The target is L-threonylcarbamoyladenylate synthase from Bacteroidota, an enzyme involved in tRNA modification. The site combines a helix, strands and loops, with nonpolar side chains lying among charged ones. All structures and outcomes here are computed rather than measured, each effect coming from a comparison of predicted interfaces.

Target sequence: MTKTEAIQEAVQNLKSGNIILCPTDTIYGISCDATNEAAVQKIIDLKRRDQSKSFIILVNSDRMVNQCFKDIPEVVWDMIDLNDQPITIVMDDGQYVAKNVLNRDGSLGMRYIKNGAINEILKKHNKPIVSTSANFSGEPSPMSYDEINTELLDQLDFVFPNISEEEMSGKPSKIIQIRSNGEVKILRK

Starting binder: QPITPETFFGMVTTDDPEAQRLKNEALEAAARGEEPNLISEDKGLVEIIQMLFNLFVKLAERQANQ

Predicted complex (target, then binder):
């Protein structure tokens, strides 16, 4: 399967409300359309997820950021423009996405994508994409494609082939929280 | 309002004493116009504090050019 064909299949699955193994800027993850509550619920059920854990969304445009958050502190835009390393920014009062994507307090983590296969998927899908680690709850997060539990892969609607891993950092992103009042908090180093 | 080391790093909060120490080092270096000397066994923490310092410098430079 070529990269172009894999991207096309990923997008078809996302538009159909399916759940997939998806390339990212860090490591492969489980993904669906972030606006599709039923698709998100399929991921929750698959992972046997504790509802206290958050999802993140992947976005690739200022338009998507503005759809998902209303009162965006200026420093968020500065981070997007000036930082080239993967970073997840948790912001207050997520909107547009399905309710079951949000944290209990209504906050939502976001990672702005600038390149790679995931950027091409986002361009074609043109909506935010959920991302979460490719493991069952209680198992370690895989750091490479070959570490992913095949029992988990067998339950996905589409498994993106191992052809994009060299584009990835291979480690979890850093996470900061930026509150609407401007407060910046380090959540994951 | 002009961005200063005190206003920028004053927005950064943490429960981790090591992160607070490194943040204070970065604030002091920024106030002197110098690179911080961040030393910790927690390399991830050093990286994120360095990233915040670099962001401050870029913001301060942009403000100076306006």
């Amino acid at each position: 399967m070529t990269k172009t064909e894999a991207i096309q299949e990923a997008v078809q699955n996302l538009k159909s409300g399916n759940i997939i193994l998806c390339p990212t800027d860090t490591i492969y993850g489980i993904s669906c359309d972030a606006t599709n509550e039923a698709a998100v619920q399929k991921i929750i059920d698959l992972k046997r997820r504790d509802q206290s854990k958050s999802f993140i969304i992947l976005v690739n445009s200022d338009r998507m950021v503005n759809q998902c958050f209303k009162d965006i502190p200026e420093v968020v835009w500065d981070m997007i423009d000036l930082n080239d390393q993967p970073i997840t920014i948790v912001m207050d009062d997520g909107q547009y996405v399905a309710k079951n994507v949000l944290n209990r307090d209504g906050s939502l983590g976001m990672r702005y994508i600038k390149n790679g296969a995931i950027n091409e998927i986002l361009k074609k899908h043109n909506k935010p994409i959920v991302s979460t680690s490719a493991n069952f709850s209680g198992e370690p997060s895989p750091m490479s494609y070959d570490e992913i539990n095949t029992e988990l892969l067998d339950q996905l609607d589409f498994v993106f082939p191992n052809i994009s891993e060299e584009e990835m950092s291979g480690k979890p992103s850093k996470i900061i929280q930026i509150r609407s009042n401007g407060e910046v908090k380090i959540l994951r180093k | 309002q002009p961005i200063t080391p005190e206003t920028f790093f004053g927005m950064v909060t943490t429960d981790d004493p090591e992160a607070q120490r490194l943040k204070n080092e970065a604030l002091e270096a920024a106030a002197r116009g110098e690179e911080p000397n961040l030393i910790s066994e927690d390399k991830g923490l050093v990286e994120i504090i360095q990233m915040l310092f670099n962001l401050f410098v870029k913001l301060a430079e942009r403000q100076a050019n306006q």

Mutations are always in the 66-residue binder, and residues numbered 74 or higher belong to the target. Each mutant is built on the best design so far and compared with it.

## Tryptophan at 48

Ile48, in the binder's third helix, packs against the target's Lys174 and Ile186. Is the predicted effect of Ile48Trp on affinity positive, negative or null? Negative. Tryptophan also reaches Ile87, Ile175, Ile176 and Lys189 and hydrogen-bonds to the Arg188 backbone. The added contacts do not explain the loss, though the ring may fit awkwardly.

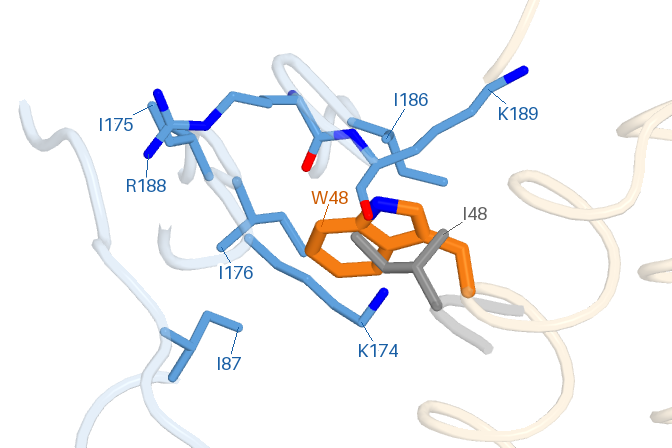
Ile48Trp near the target's Lys174, Ile176 and Ile186, with the old side chain gray, the new one orange and target residues blue. Each close-up shows one of several predicted models, with close polar atoms joined by dashes; some don't hold up in repeat predictions, and the text doesn't count them.

## Tyrosine at 12

Val12, in a binder loop, rests on the target's Val184. What verdict would you give Val12Tyr? Very unfavourable: predicted binding falls sharply. No reliable bound arrangement emerges, perhaps because tyrosine is too large for this spot.

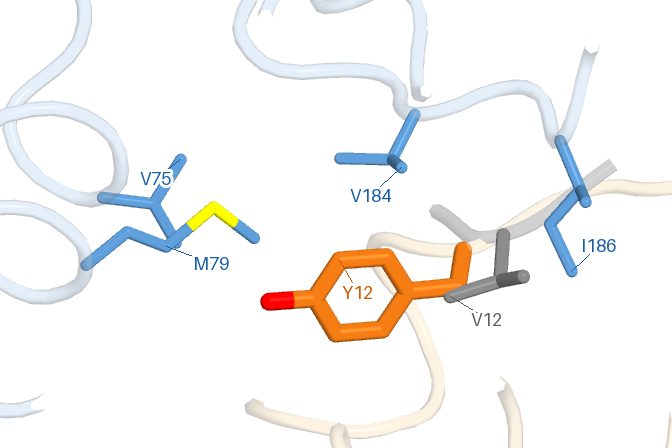
Val12Tyr near the target's Val184 and Ile186.

## Glutamines at 48 and 55

Ile48 touches Lys174 and Ile186, while Leu55, further along the helix, touches Asp78, Met79 and Leu82. Is Ile48Gln/Leu55Gln predicted to bind less well than the best design so far? Yes, much less well. The complex cannot be modelled with confidence. Burying polar amides is probably costly, but neither mutation can be blamed separately.

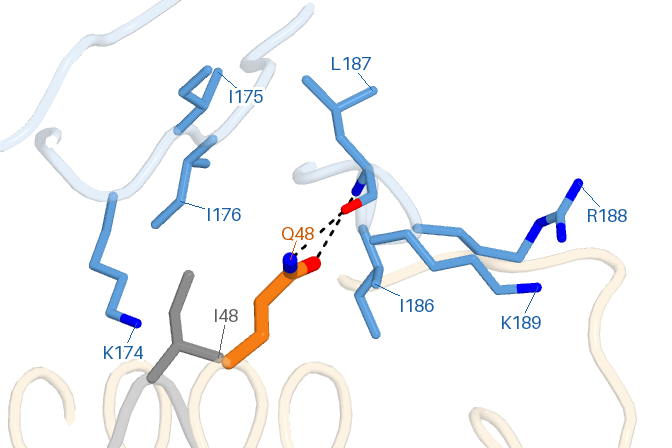
Ile48Gln near the target's Lys174, Ile176 and Ile186.

## Tryptophan at 58

Lys58, in the third helix, lies against the target's Leu82 and hydrogen-bonds to its backbone. Is Lys58Trp worth pursuing? No, it is predicted to bind worse. The ring still touches Leu82, but the hydrogen bond disappears and Leu55 loses contact with Leu82. This position may need a suitable polar partner for the target.

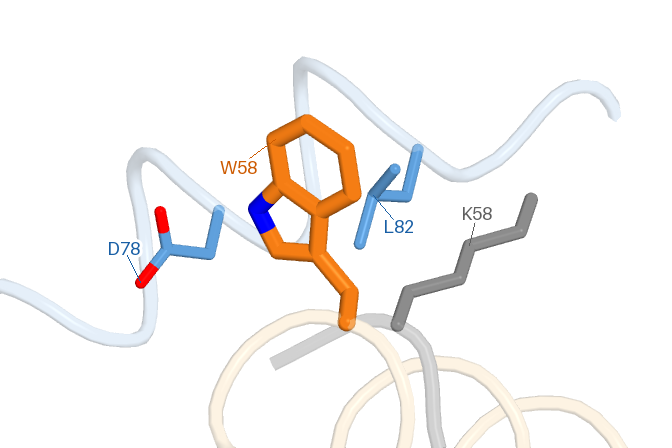
Lys58Trp beside the target's Asp78 and Leu82.

## Arginine at 11

Met11, in the first helix, makes a backbone-to-backbone hydrogen bond with the target's Val184. Does Met11Arg raise, lower or preserve predicted affinity? It raises it, and Arg11 is carried forward. The backbone bond remains, and the arginine side chain adds no contact to explain the gain. The benefit may be indirect: Thr13 now pairs with the Ile186 backbone, Met51 reaches Met79, and Lys58 forms a salt bridge with Asp78, although hydrogen bonds to Glu183 and Leu82 are lost.

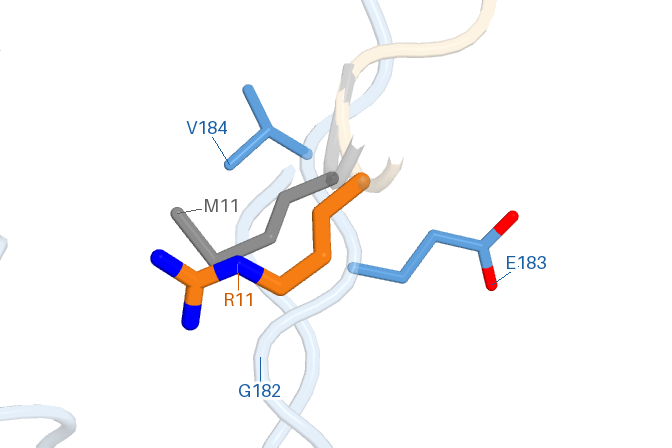
Met11Arg beside the target's Gly182, Glu183 and Val184.

## Valine at 49

Ile49, in the third helix, only grazes the target's Ile186. How would you judge Ile49Val? Neutral: predicted binding is about flat, and isoleucine stays. Valine makes no consistent target contact, but there was probably little to lose.

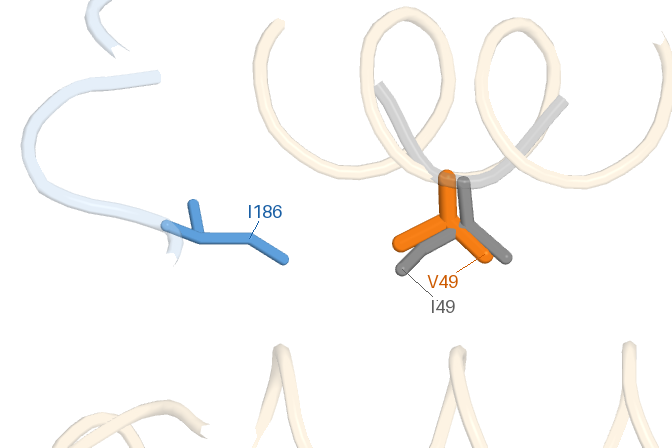
Ile49Val near the target's Ile186.

## Alanine at 12

Val12 now sits against both Val184 and Ile186. Does Val12Ala weaken predicted binding? Yes, greatly. Alanine scarcely reaches either residue, and the Met51 contact with Met79 and the Lys58 salt bridge also go. Since tyrosine fails too, the position seems to need a nonpolar side chain of about valine's size.

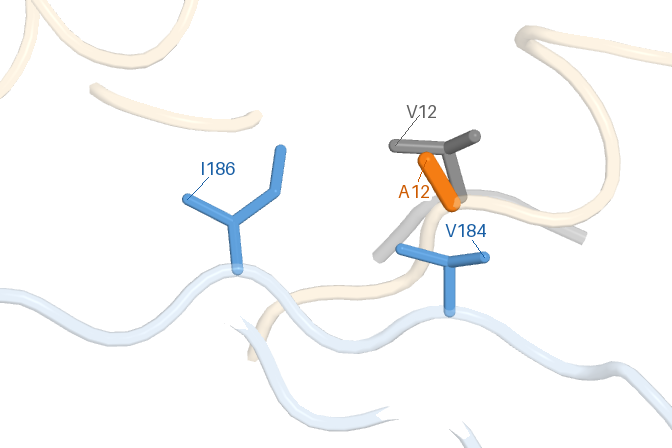
Val12Ala beside the target's Val184 and Ile186.

## Glutamate at 58

Lys58 touches Leu82 and forms a salt bridge with Asp78. Is Lys58Glu worth keeping? No, its predicted binding is weaker. Glutamate holds on to Leu82 but loses the salt bridge, and its negative charge probably sits poorly beside the target's aspartate.

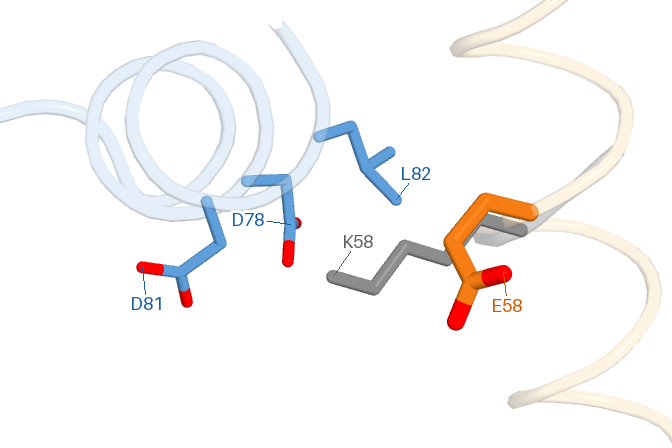
Lys58Glu near the target's Asp78, Asp81 and Leu82.

## Phenylalanine at 45

Leu45, in the third helix, leans on the target's Lys189. Which way does Leu45Phe move predicted affinity, if at all? Upward, and Phe45 joins the design. The ring spans Lys189 and Ile186, and Thr14 also settles on Ile186. Better burial of this nonpolar patch plausibly outweighs the lost salt bridge between Asp16 and Lys189.

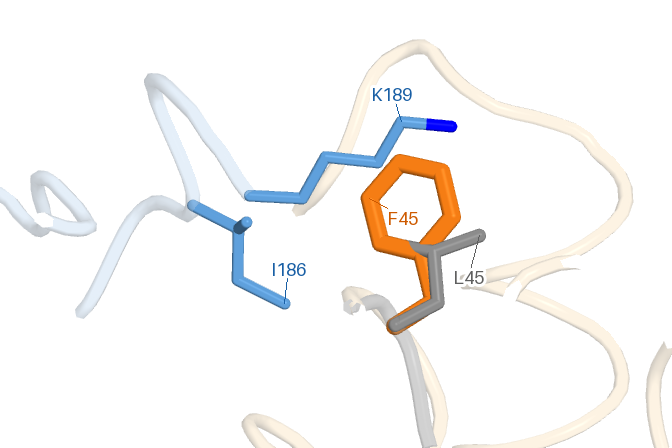
Leu45Phe beside the target's Ile186 and Lys189.

## Isoleucine at 13, threonine at 51

Thr13, in the loop, makes backbone hydrogen bonds with Val184 and Ile186, and Met51, in the third helix, contacts Met79 and Ile87. What is your verdict on Thr13Ile/Met51Thr? Strongly unfavourable: predicted binding drops steeply. Ile13 keeps the backbone bonds and touches Glu183, but Thr51 only brushes the target. Val12 loses Val184, Ile48 loses Lys174, and Asp15 loses a salt bridge with Lys185, suggesting a wider disturbance.

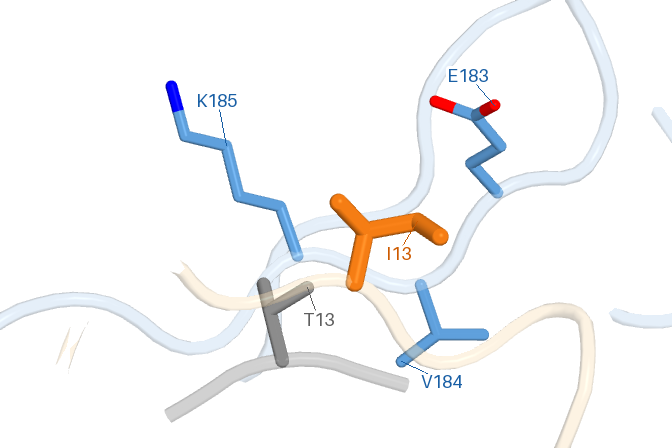
Thr13Ile beside the target's Glu183, Val184 and Lys185.

## Threonine at 51

Met51Thr alone replaces the side chain lying on Met79 and Ile87. Is this mutant predicted to bind less well? Yes, though the loss is smaller than the double mutant's. Threonine just skims Asn83 and is probably too short to fill the space. The comparison suggests that Thr13Ile added a cost of its own.

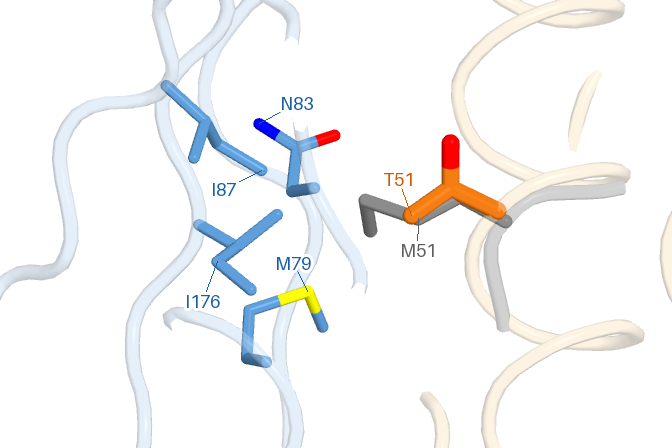
Met51Thr near the target's Met79, Asn83 and Ile87.

## Valine at 13, arginine at 55

Thr13 pairs with the target's strand, and Leu55 covers Val75, Asp78, Met79 and Leu82. Is Thr13Val/Leu55Arg worth pursuing? No, it is predicted to bind far worse. Val13 retains the backbone bonds, while Arg55 keeps only Val75 and Asp78. Losing threonine's hydroxyl, placing a charge on a largely nonpolar patch, or both could be responsible.

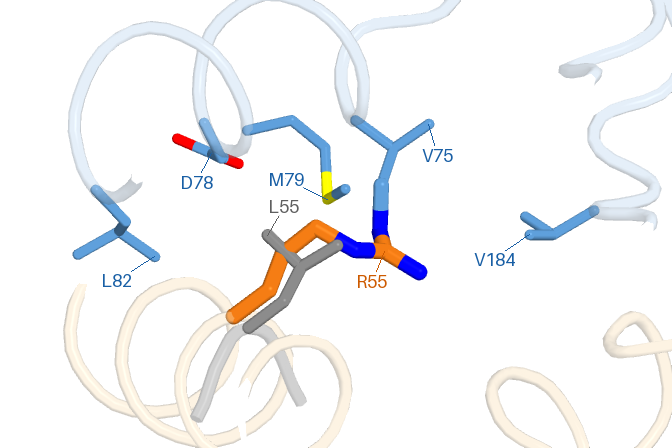
Leu55Arg near the target's Val75, Asp78, Met79 and Leu82.

## Alanine at 55, asparagine at 58

Leu55 covers that same patch, and Lys58 lies against Asp78 in a salt bridge. Is the predicted effect of Leu55Ala/Lys58Asn positive, negative or null? Positive, and both mutations are kept. Ala55 touches Asp78 and Met79, while Asn58 hydrogen-bonds to Asp78 and contacts Leu82. Elsewhere, Phe8 reaches Val75, and Arg11 touches Gly182 and bonds to the Asn181 backbone, though Met51 leaves Met79 and Ile87. The shorter pair may let the binder settle more snugly, but the credit cannot be divided.

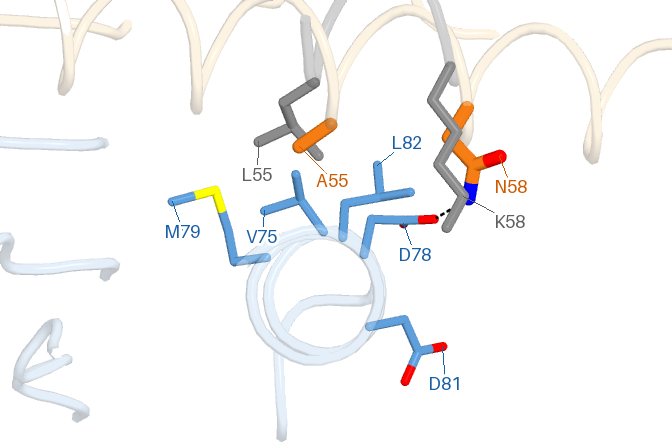
Leu55Ala/Lys58Asn near the target's Asp78, Met79 and Leu82.

## Glycine at 55, glutamine at 62

Ala55 rests on Asp78 and Met79, and Arg62, late in the third helix, forms salt bridges with Glu74 and Asp78. How would you rate Ala55Gly/Arg62Gln? Very unfavourable: predicted binding is much lower. Both new residues make only faint contact. Glycine removes packing and may loosen the helix, while glutamine gives up the salt bridges, so either could matter.

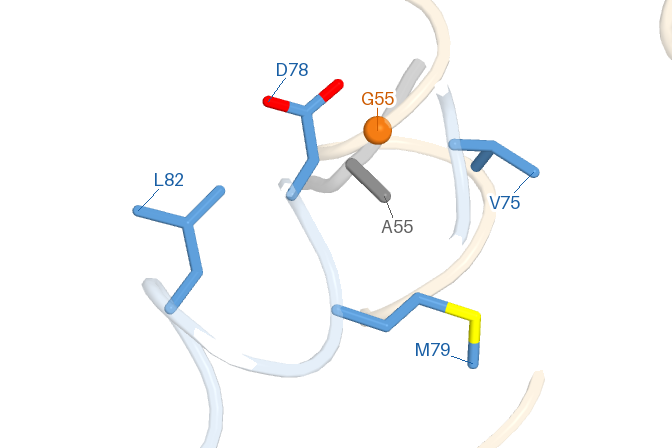
Ala55Gly near the target's Val75, Asp78 and Met79.

## Leucine at 45, lysine at 58

Phe45 spans Ile186 and Lys189, and Asn58 engages Asp78 and Leu82. Is Phe45Leu/Asn58Lys, which restores two starting residues, predicted to bind less well? Yes, by a wide margin. Leu45 loses Ile186, while Lys58 and Ala55 both lose Asp78. The change at 45 fits the earlier preference for phenylalanine, and lysine may also suit the Ala55 design poorly.

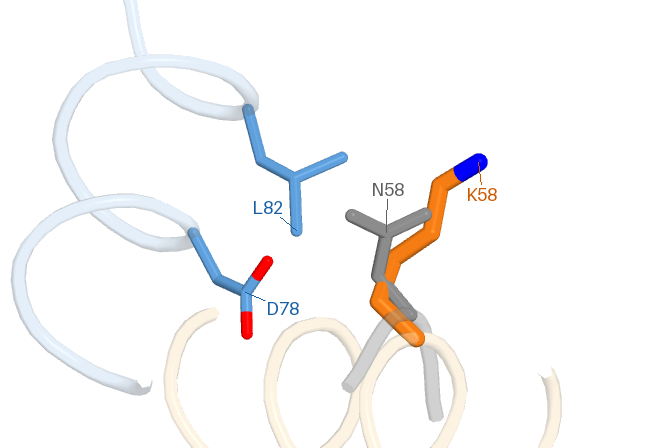
Asn58Lys beside the target's Asp78 and Leu82.

## Alanines at 12 and 48

Val12 touches Val184, and Ile48 now nestles among Lys174, Ile176, Ile186 and Lys189. Does Val12Ala/Ile48Ala deserve pursuit? No, predicted binding is far weaker. Ala12 still meets Val184, but Ala48 keeps only Ile186, and Thr13 loses its backbone bond to Ile186. Both spots are probably underfilled, although Val12Ala was already damaging alone, leaving the share of Ile48Ala uncertain.

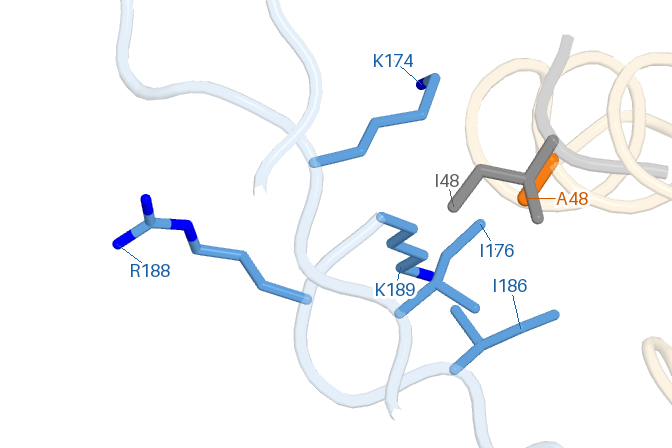
Ile48Ala near the target's Lys174, Ile176, Ile186 and Lys189.

## Valine at 48

Ile48 has those same neighbours on the target. What does Ile48Val do to predicted affinity? Essentially nothing, and isoleucine is retained. Valine preserves the contacts, so a slightly smaller branched side chain appears sufficient.

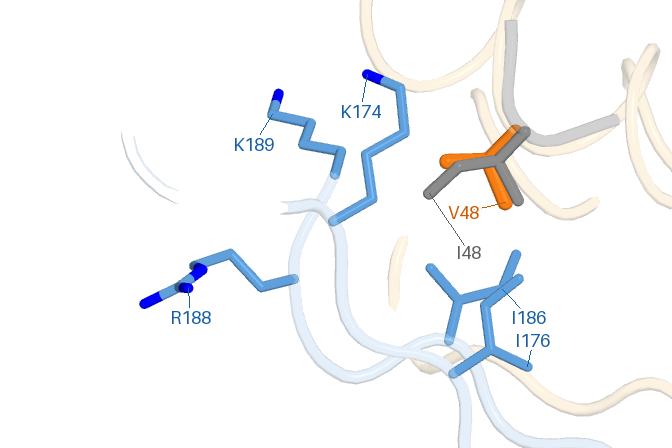
Ile48Val near the target's Lys174, Ile176, Ile186 and Lys189.

## Valine at 45, proline at 63

Phe45 lies on Ile186 and Lys189, while Gln63, near the binder's end, barely meets Glu74. What verdict would you give Phe45Val/Gln63Pro? Unfavourable: predicted binding goes down. Val45 loses Ile186, Pro63 makes no lasting contact, and Ala55 leaves Asp78 and Met79. The missing ring is a likely cause, but proline may also disturb the helix.

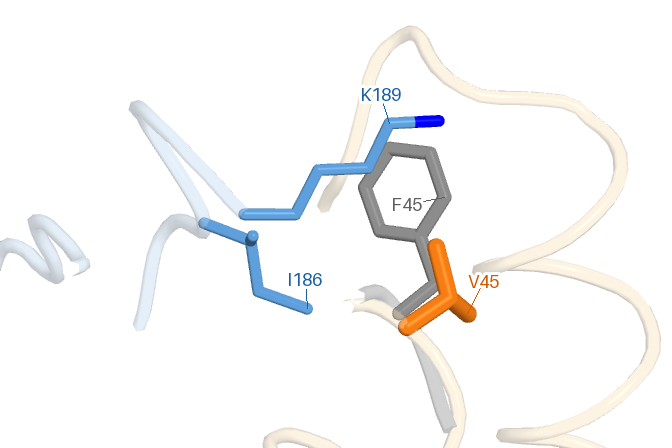
Phe45Val beside the target's Ile186 and Lys189.

## What this target wants

The best design overall carries Met11Arg/Leu45Phe/Leu55Ala/Lys58Asn. It is predicted to bind far better than the start, with a confidently modelled interface.

Final binder: QPITPETFFGRVTTDDPEAQRLKNEALEAAARGEEPNLISEDKGFVEIIQMLFNAFVNLAERQANQ

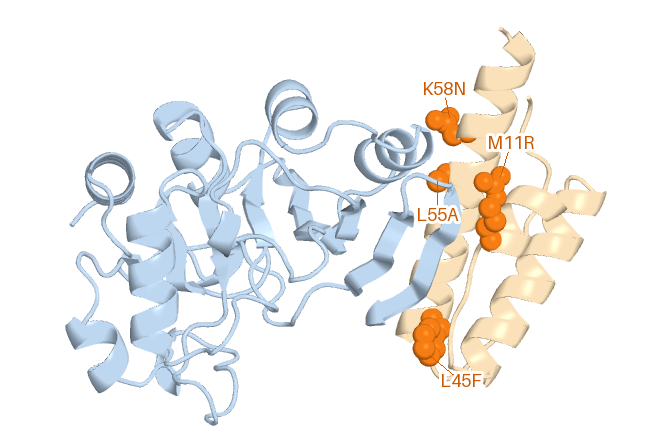
The final complex, with the target pale blue, the binder pale orange and side chains that differ from the start as orange spheres.

Along the target's Val184 to Ile186 strand, the predictions favor backbone pairing through binder positions 11 and 13, with arginine at 11, valine at 12 and probably threonine at 13. Around Ile186 and Lys189, they favor phenylalanine at 45 and isoleucine or valine at 48. Methionine is preferred to threonine at 51, while 49 tolerates trimming to valine.

Against the target's helix, they favor alanine at 55 together with asparagine at 58, which hydrogen-bonds to Asp78. Arg62 complements the acidic Glu74 and Asp78, though it is never tested alone.

The predictions argue against tyrosine or alanine at 12, tryptophan at 48 or 58, and glutamate at 58. On the weaker evidence of double mutants, they also discourage nonpolar replacements at 13, glutamine or alanine at 48, and glutamine, arginine or glycine at 55.